# Designing a nanobody against a CAP domain protein

A tryptophan sits in a loop of our target, a CAP domain-containing protein from a Microthrixaceae bacterium, just ahead of a short strand. That strand, the nearby loops and a helix form the site for a 117-residue nanobody. Every structure and binding change here comes from a computational model, and none is measured.

Target: MKTRAKTLLLVPVLAFLLAGCEGGEFARSIQLTNQYREAHGVHVVLNNATLQAKAQNWAEVLAAEGRLVHSNLAEGAGGGWHALGENLAMASSIDEAQQLFVNSPSHRRTLVSSRYNQVGVGVATRGGRYYVVQVFGG

Starting nanobody: QVQLQESGGGLVQPGGSLRLSCAASGSDTIFDEMGWYRQAPGKQRELVAAIKVDGRTKYADSVKGRFTISRDNAKNTVYLQMNSLKPEDTAVYYCTALDAAISALYWGQGTQVTVSS

Computed backbone of the complex, before any changes:
């Protein structure tokens, strides 16, 4: 709550920027999402750098707070969208987060919506848990 | 599929009024929040006004006292009454609708408002 700790951010921020987010976790989430979409007859979503930055920033907020709350979708996504959608999960692995999305009707509806053609994924870790944010746009 | 259709834009003289409407179709959902954003040429898109399903409203400082947002939940429609229009209100106005249950934000195609100077 009040431990918005000044010191904690120095070490985790460096680790997130260099290893955790680019090492495959973000790419795995997109891969699993596109496997699911193709299995359901929906076109793939392509990575969008602006959505990825929004999703990553929000994942870091969620991990810092230790809870799931949706972002303001009107902020940080850039212009030109007719629809934006967001999935959040807290899980022990990327594969588990994806399973949570598939097993939730509301998250699943976002995963397979044909109105989206782009995605950005953010991943942050805290306390052995992954905070995964997917922001879809179309 | 959810679609938002704006209407009511046009050309108006300074000091004049316009009323924008935006109807949502393709869903029986009562949206948790509906609103209006605007974008002038060369500017970033900005919030103008928003209204929650319970009637609570939010306005940009630049429009407070001149614009009034309202909604008709039965028609799935949001309105923006714009009074005392100024040249700086010239922009494309975009309707938005938020479905919080699935965290989806929808945008209209936009309607042009031009306040001639």
């Amino acid at each position: 709550m009040k431990t918005r700790a000044k010191t904690l951010l120095l070490v985790p921020v460096l680790a997130f920027l260099l290893a955790g987010c680019e090492g495959g976790e973000f790419a795995r989430s997109i891969q699993l999402t596109n496997q699911y979409r193709e299995a359901h007859g929906v076109h793939v979503v392509l990575n969008n750098a602006t959505l990825q930055a929004k999703a990553q920033n929000w994942a870091e907020v969620l991990a810092a707070e230790g809870r799931l709350v949706h972002s303001n979708l009107a902020e940080g996504a850039g212009g030109g969208w007719h629809a934006l959608g967001e999935n959040l999960a807290m899980a022990s692995s990327i594969d588990e987060a994806q399973q949570l999305f598939v097993n939730s009707p509301s998250h699943r509806r976002t995963l397979v919506s044909s109105r989206y053609n782009q995605v950005g994924v953010g991943v942050a870790t805290r306390g052995g848990r992954y905070y995964v944010v997917q922001v879809f746009g179309g | 599929q959810v679609q938002l259709q704006e209407s009511g834009g046009g050309l108006v003289q300074p000091g004049g009024s316009l009323r924008l409407s935006c109807a949502a179709s393709g869903s029986d959902t009562i949206f948790d929040e509906m609103g209006w954003y605007r974008q002038a040429p060369g500017k970033q898109r900005e919030l103008v006004a928003a209204i929650k399903v319970d009637g609570r409203t939010k306005y940009a400082d630049s429009v407070k006292g001149r614009f009034t947002i309202s909604r008709d939940n039965a028609k799935n429609t949001v309105y923006l009454q714009m009074n005392s229009l100024k040249p700086e209100d010239t922009a494309v106005y975009y309707c938005t609708a938020l479905d919080a249950a699935i965290s989806a934000l929808y945008w209209g195609q936009g309607t042009q408002v031009t306040v001639s100077s």

Numbering runs sequentially along each chain, without an antibody scheme. The nanobody's CDR3 loop and the framework residue after it lie along the target's strand, with S103, L105 and W107 making backbone hydrogen bonds to target E86, L84 and H82. Each step tests a mutation against the baseline, the best design so far.

## 1. A104->V

Binder A104, in CDR3, only grazes target L73, L84, G85 and Y116. Should we prioritize valine here?

No, predicted binding falls sharply. Valine grazes the same residues, while binder Y106 loses contact with target A83. There is probably too little room beside the strand for a larger side chain.

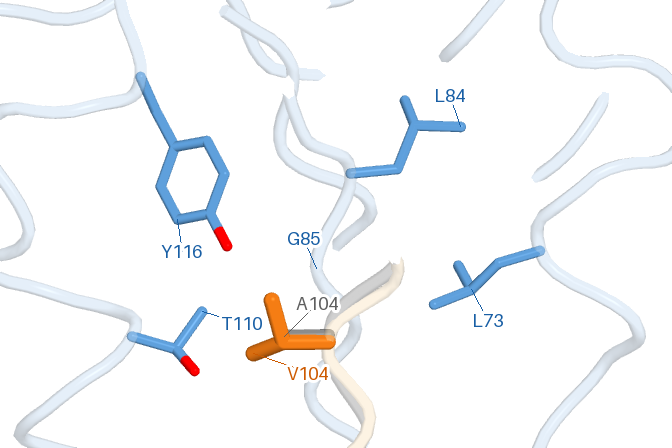
A104->V near target L73, L84, G85 and Y116, with the old side chain gray, the new one orange and target residues blue. Throughout, dashed lines are the polar contacts of just the one model drawn; some don't hold up in repeat predictions, and the text doesn't count them.

## 2. I102->Q

Binder I102, also in CDR3, rests against S106 in the target's helix. Would glutamine bind less well?

No, it is predicted to bind better, and it joins the baseline. Q102 still touches S106 and adds hydrogen bonds to its backbone and to target R109 and T110. This polar patch probably suits a polar side chain better than a hydrocarbon.

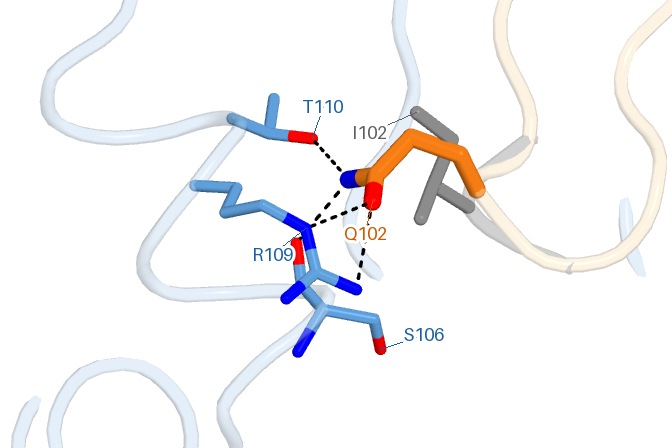
I102->Q beside target S106, R109 and T110.

## 3. L105->I

Binder L105 nestles against target L73, A74 and L84 and pairs its backbone with L84. How does isoleucine compare?

It closely matches the baseline in predicted affinity, so leucine stays. I105 loses A74, but contacts appear elsewhere: binder R45 hydrogen-bonds to the backbone of target W81, W107 touches target L84, and the G108 backbone bonds to target H82. This greasy patch seems to accept either isomer.

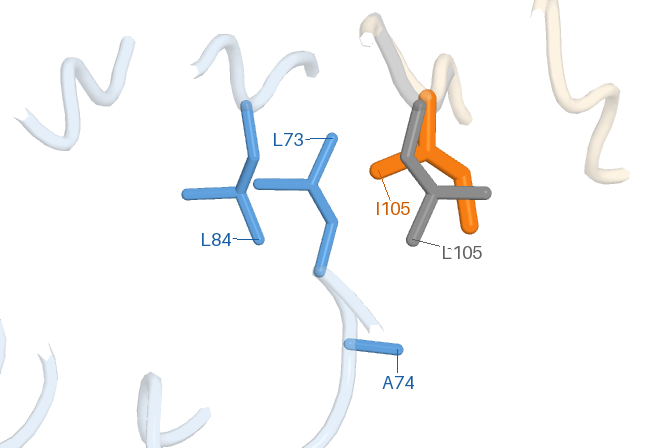
L105->I with target L73, A74 and L84.

## 4. A104->L

We return to binder A104 and its faint contacts around target G85. Is leucine going to bind worse?

Yes, far worse in the prediction. The nanobody adopts a different pose, in which L104 has no lasting target contact. Leucine probably cannot fit into the original arrangement.

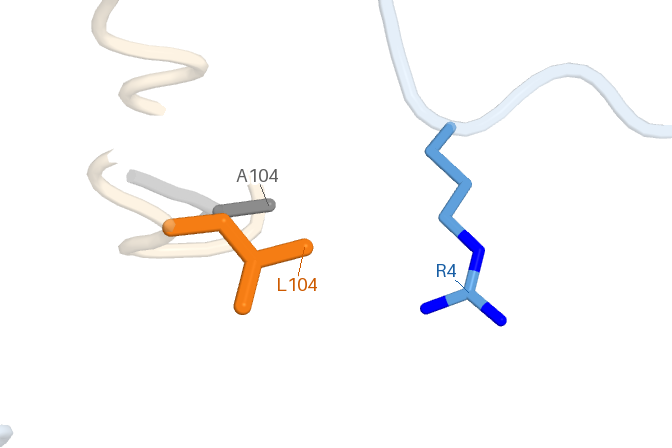
A104->L near target R4, with the old binder laid onto the new pose.

## 5. Y106->E

Binder Y106, in CDR3, lies against target A83 and R115. Does glutamate strengthen, weaken or preserve binding?

It weakens it, by this estimate. E106 forms a salt bridge with R115 but gives up the ring's packing, and binder V2 loses its backbone hydrogen bond to R115. The charge pair apparently cannot repay those losses.

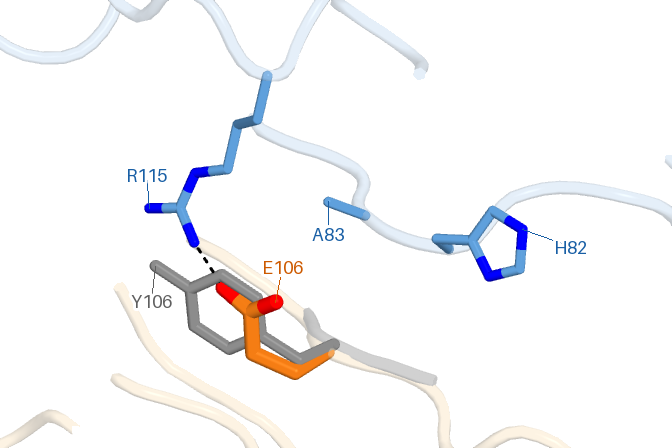
Y106->E with target H82, A83 and R115.

## 6. L105->Y

Binder L105 covers target L73, A74 and L84. Is the design improved by tyrosine?

It appears not; predicted binding worsens greatly. Y105 keeps the backbone pairing and touches L73, but no longer sits against A74 or the L84 side chain. A rigid ring with a polar tip may fit this patch poorly.

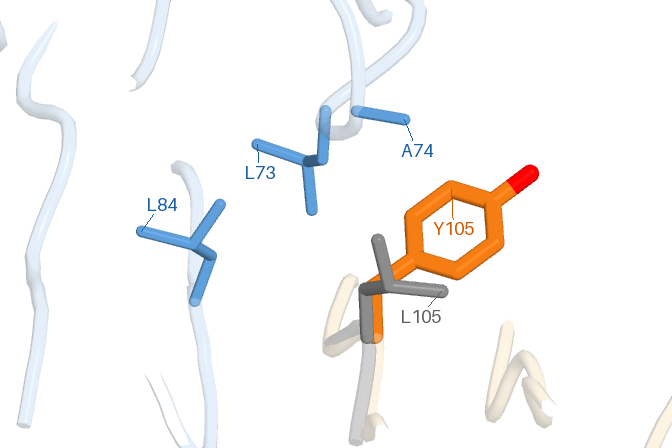
L105->Y with target L73, A74 and L84.

## 7. Y106->G

Glycine would remove the binder ring that meets target A83 and R115. Is this variant worth prioritizing?

No, predicted binding drops steeply, and the model cannot place the nanobody reliably. Lost packing and a more flexible backbone could both contribute.

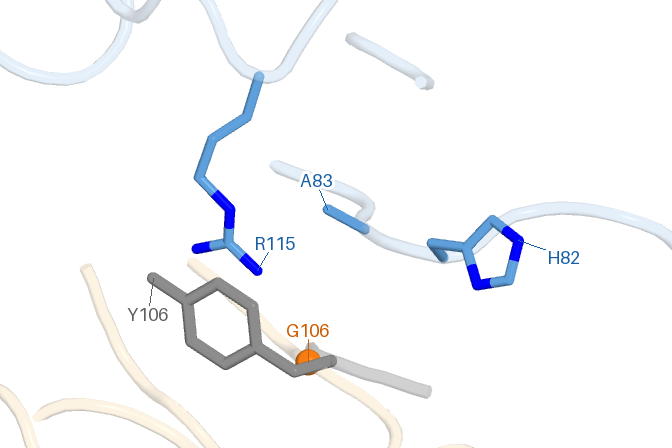
Y106->G near target H82, A83 and R115.

## 8. S103->W

Binder S103 touches and hydrogen-bonds to target H70, and pairs its backbone with E86. Would tryptophan bind less well?

No, the model expects better binding, and W103 joins Q102 in the baseline. The hydrogen bond to H70 goes, but the ring spreads over target H70, L73 and E86 and bonds to the backbone of S71. The pairing with E86 survives. Broader coverage of this surface may explain the gain.

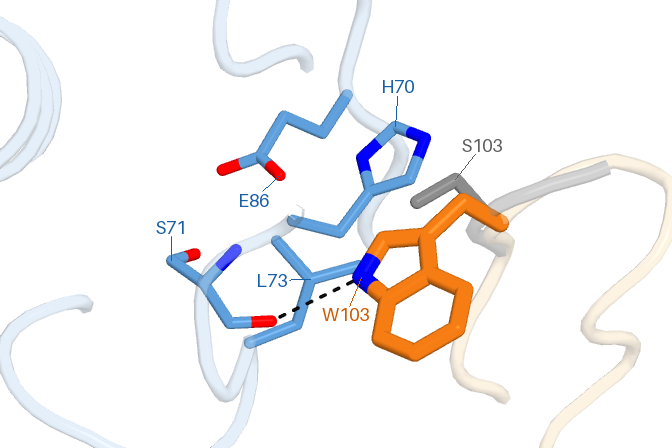
S103->W with target H70, S71, L73 and E86.

## 9. R56->G

Binder R56, in CDR2, makes no persistent contact with the target. How does glycine compare?

Predicted affinity is about level, so the baseline stands. G56 makes no lasting contact either, which suggests this position contributes little to the interface.

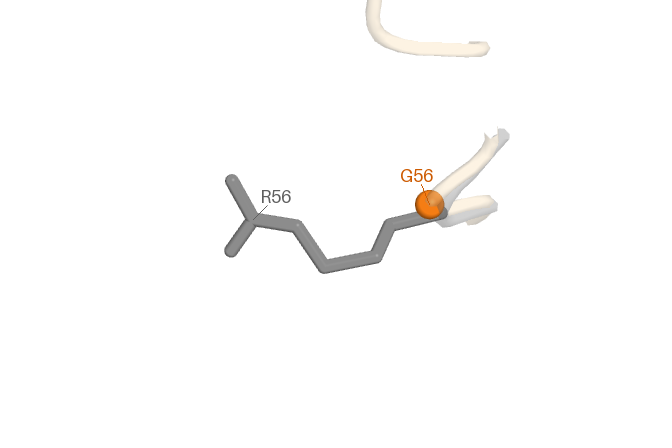
R56->G, with no target residue close enough to draw.

## 10. A104->F

Binder A104 still just brushes target L73, L84, G85 and Y116. Will phenylalanine bind worse?

Yes, it is predicted to be much worse, and no dependable pose emerges. Together with valine and leucine, this suggests that alanine's light contacts conceal a tight space.

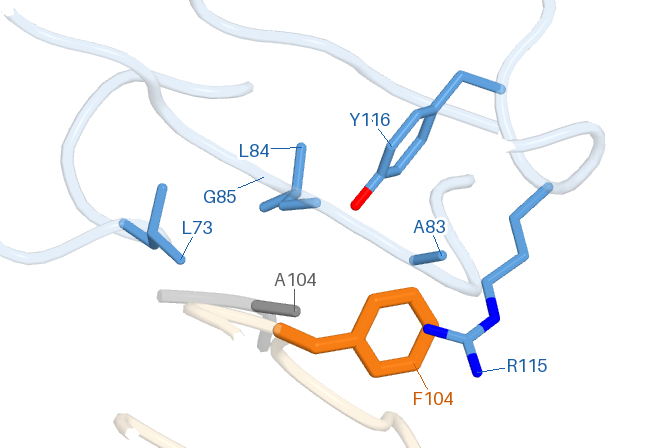
A104->F near target L73, A83, L84, G85, R115 and Y116.

## 11. W103->Y

Binder W103 covers target H70, L73 and E86 and bonds to the S71 backbone. Does tyrosine strengthen, weaken or preserve binding?

It preserves it, by this estimate, and tryptophan stays. Y103 lies against H70, S71 and L73, keeping the S71 hydrogen bond and the backbone pairing with E86. Either large aromatic ring seems to serve.

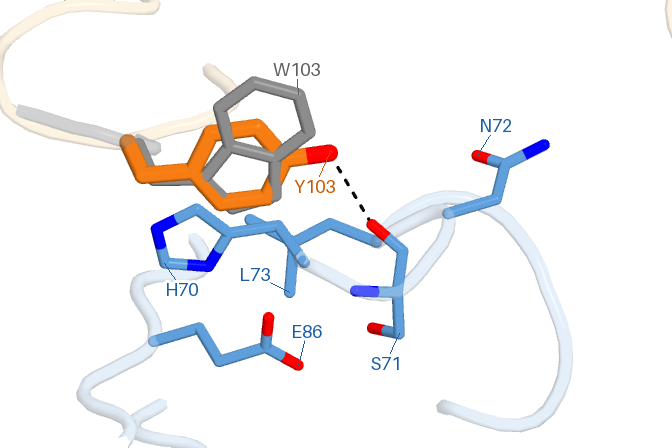
W103->Y with target H70, S71, N72, L73 and E86.

## 12. W103->H

Histidine would put a smaller ring where binder W103 meets target H70, L73 and E86. Does that improve the design?

It appears not; predicted binding worsens. H103 keeps the same partners and hydrogen bonds, so the contacts do not explain the drop. A smaller, more polar ring may bury less nonpolar surface.

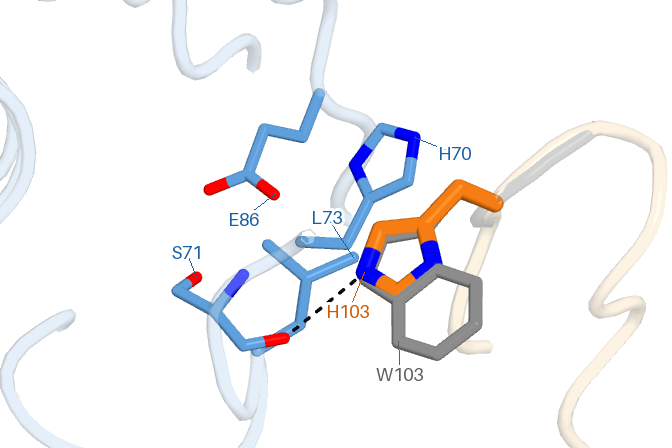
W103->H with target H70, S71, L73 and E86.

## 13. L105->Y

With W103 in place, binder L105 touches target L73 and A74 and pairs its backbone with L84. Should we prioritize tyrosine in this setting?

No, predicted binding again falls a long way. This time Y105 keeps all of leucine's partners, so lost contacts cannot be the whole explanation. The ring's bulk or polarity may be the problem.

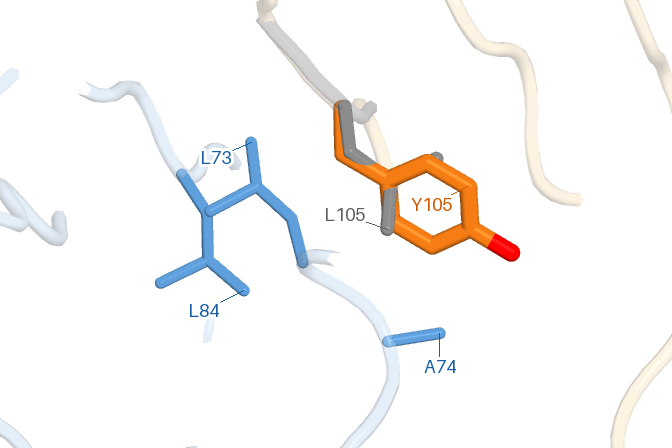
L105->Y in the W103 design, with target L73, A74 and L84.

## 14. Q102->T

Binder Q102 hydrogen-bonds to target R109, T110 and the S106 backbone. Would threonine bind less well?

No, about as well in the model, and glutamine stays. T102 simply rests against S106, without those hydrogen bonds. They therefore seem dispensable, and the contacts leave unclear why threonine keeps pace.

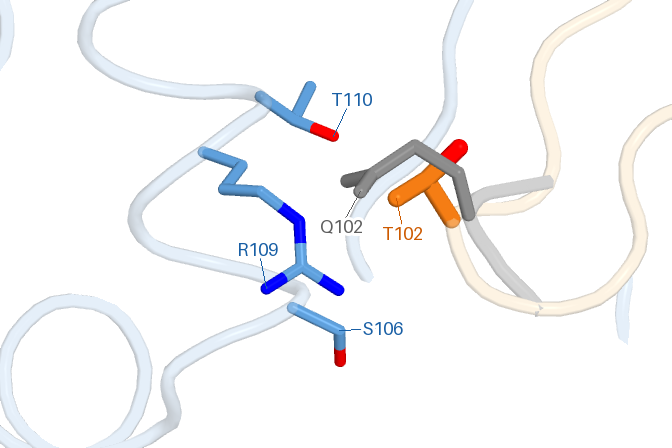
Q102->T beside target S106, R109 and T110.

## 15. A101->G

Binder A101, in CDR3, only skims target S106. How does glycine compare?

It is predicted to bind much like the baseline, which is unchanged. G101 skims S106 too, so the methyl group probably adds little.

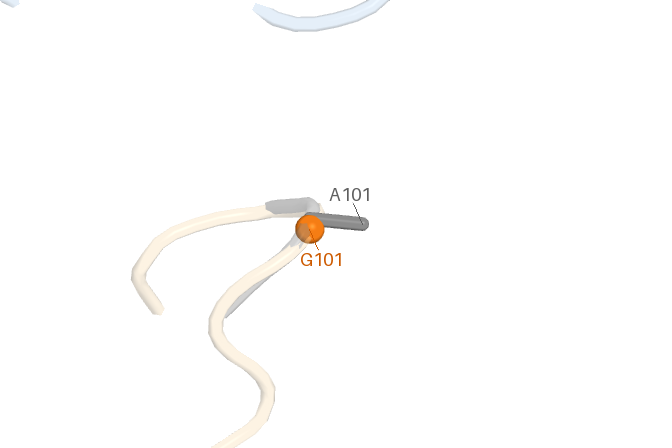
A101->G, with no target residue close enough to draw.

## 16. L105->D

Binder L105 sits against target L73 and A74. Is aspartate going to bind worse?

Yes, the prediction is far worse, and the model finds no trustworthy placement. Burying a charge against this nonpolar patch is probably costly.

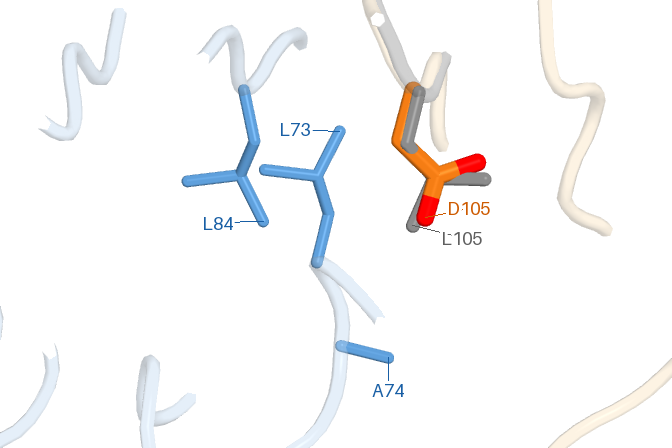
L105->D near target L73, A74 and L84.

## What this target wants

The best design carries I102->Q and S103->W. It is predicted to bind far better than the start, with a confidently modelled interface.

Final nanobody: QVQLQESGGGLVQPGGSLRLSCAASGSDTIFDEMGWYRQAPGKQRELVAAIKVDGRTKYADSVKGRFTISRDNAKNTVYLQMNSLKPEDTAVYYCTALDAAQWALYWGQGTQVTVSS

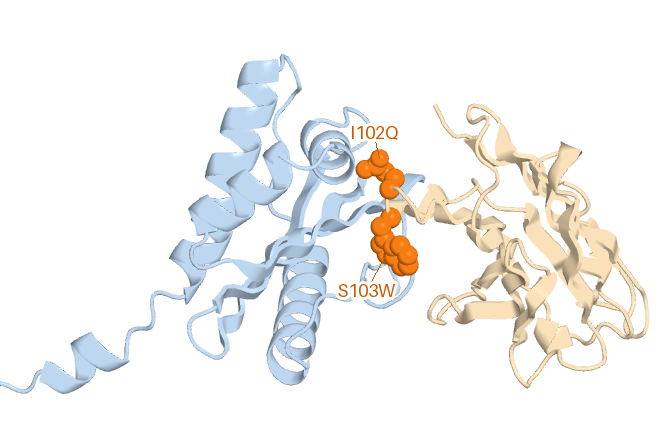
The final complex, with the target pale blue, the binder pale orange and the side chains that differ from the start as orange spheres.

The predictions favor a binder whose backbone pairs with target H82, L84 and E86, with side chains suited to the patches alongside. Binder position 102, facing the helix, does well with polar glutamine or threonine. Position 103 favors tryptophan or tyrosine over target H70 and L73, with serine and histidine behind. Position 104 favors alanine over every larger residue tried. Position 105 suits leucine or isoleucine against target L73, and position 106 favors tyrosine against target A83 and R115.

Framework Y37 and W107 also touch target A74, and W107 meets W81 and H82, though neither binder residue was varied. Binder positions 56 and 101 tolerate glycine without predicted gain. The predictions argue against added bulk at 104, tyrosine or aspartate at 105, and trading the ring at 106 for glutamate or glycine.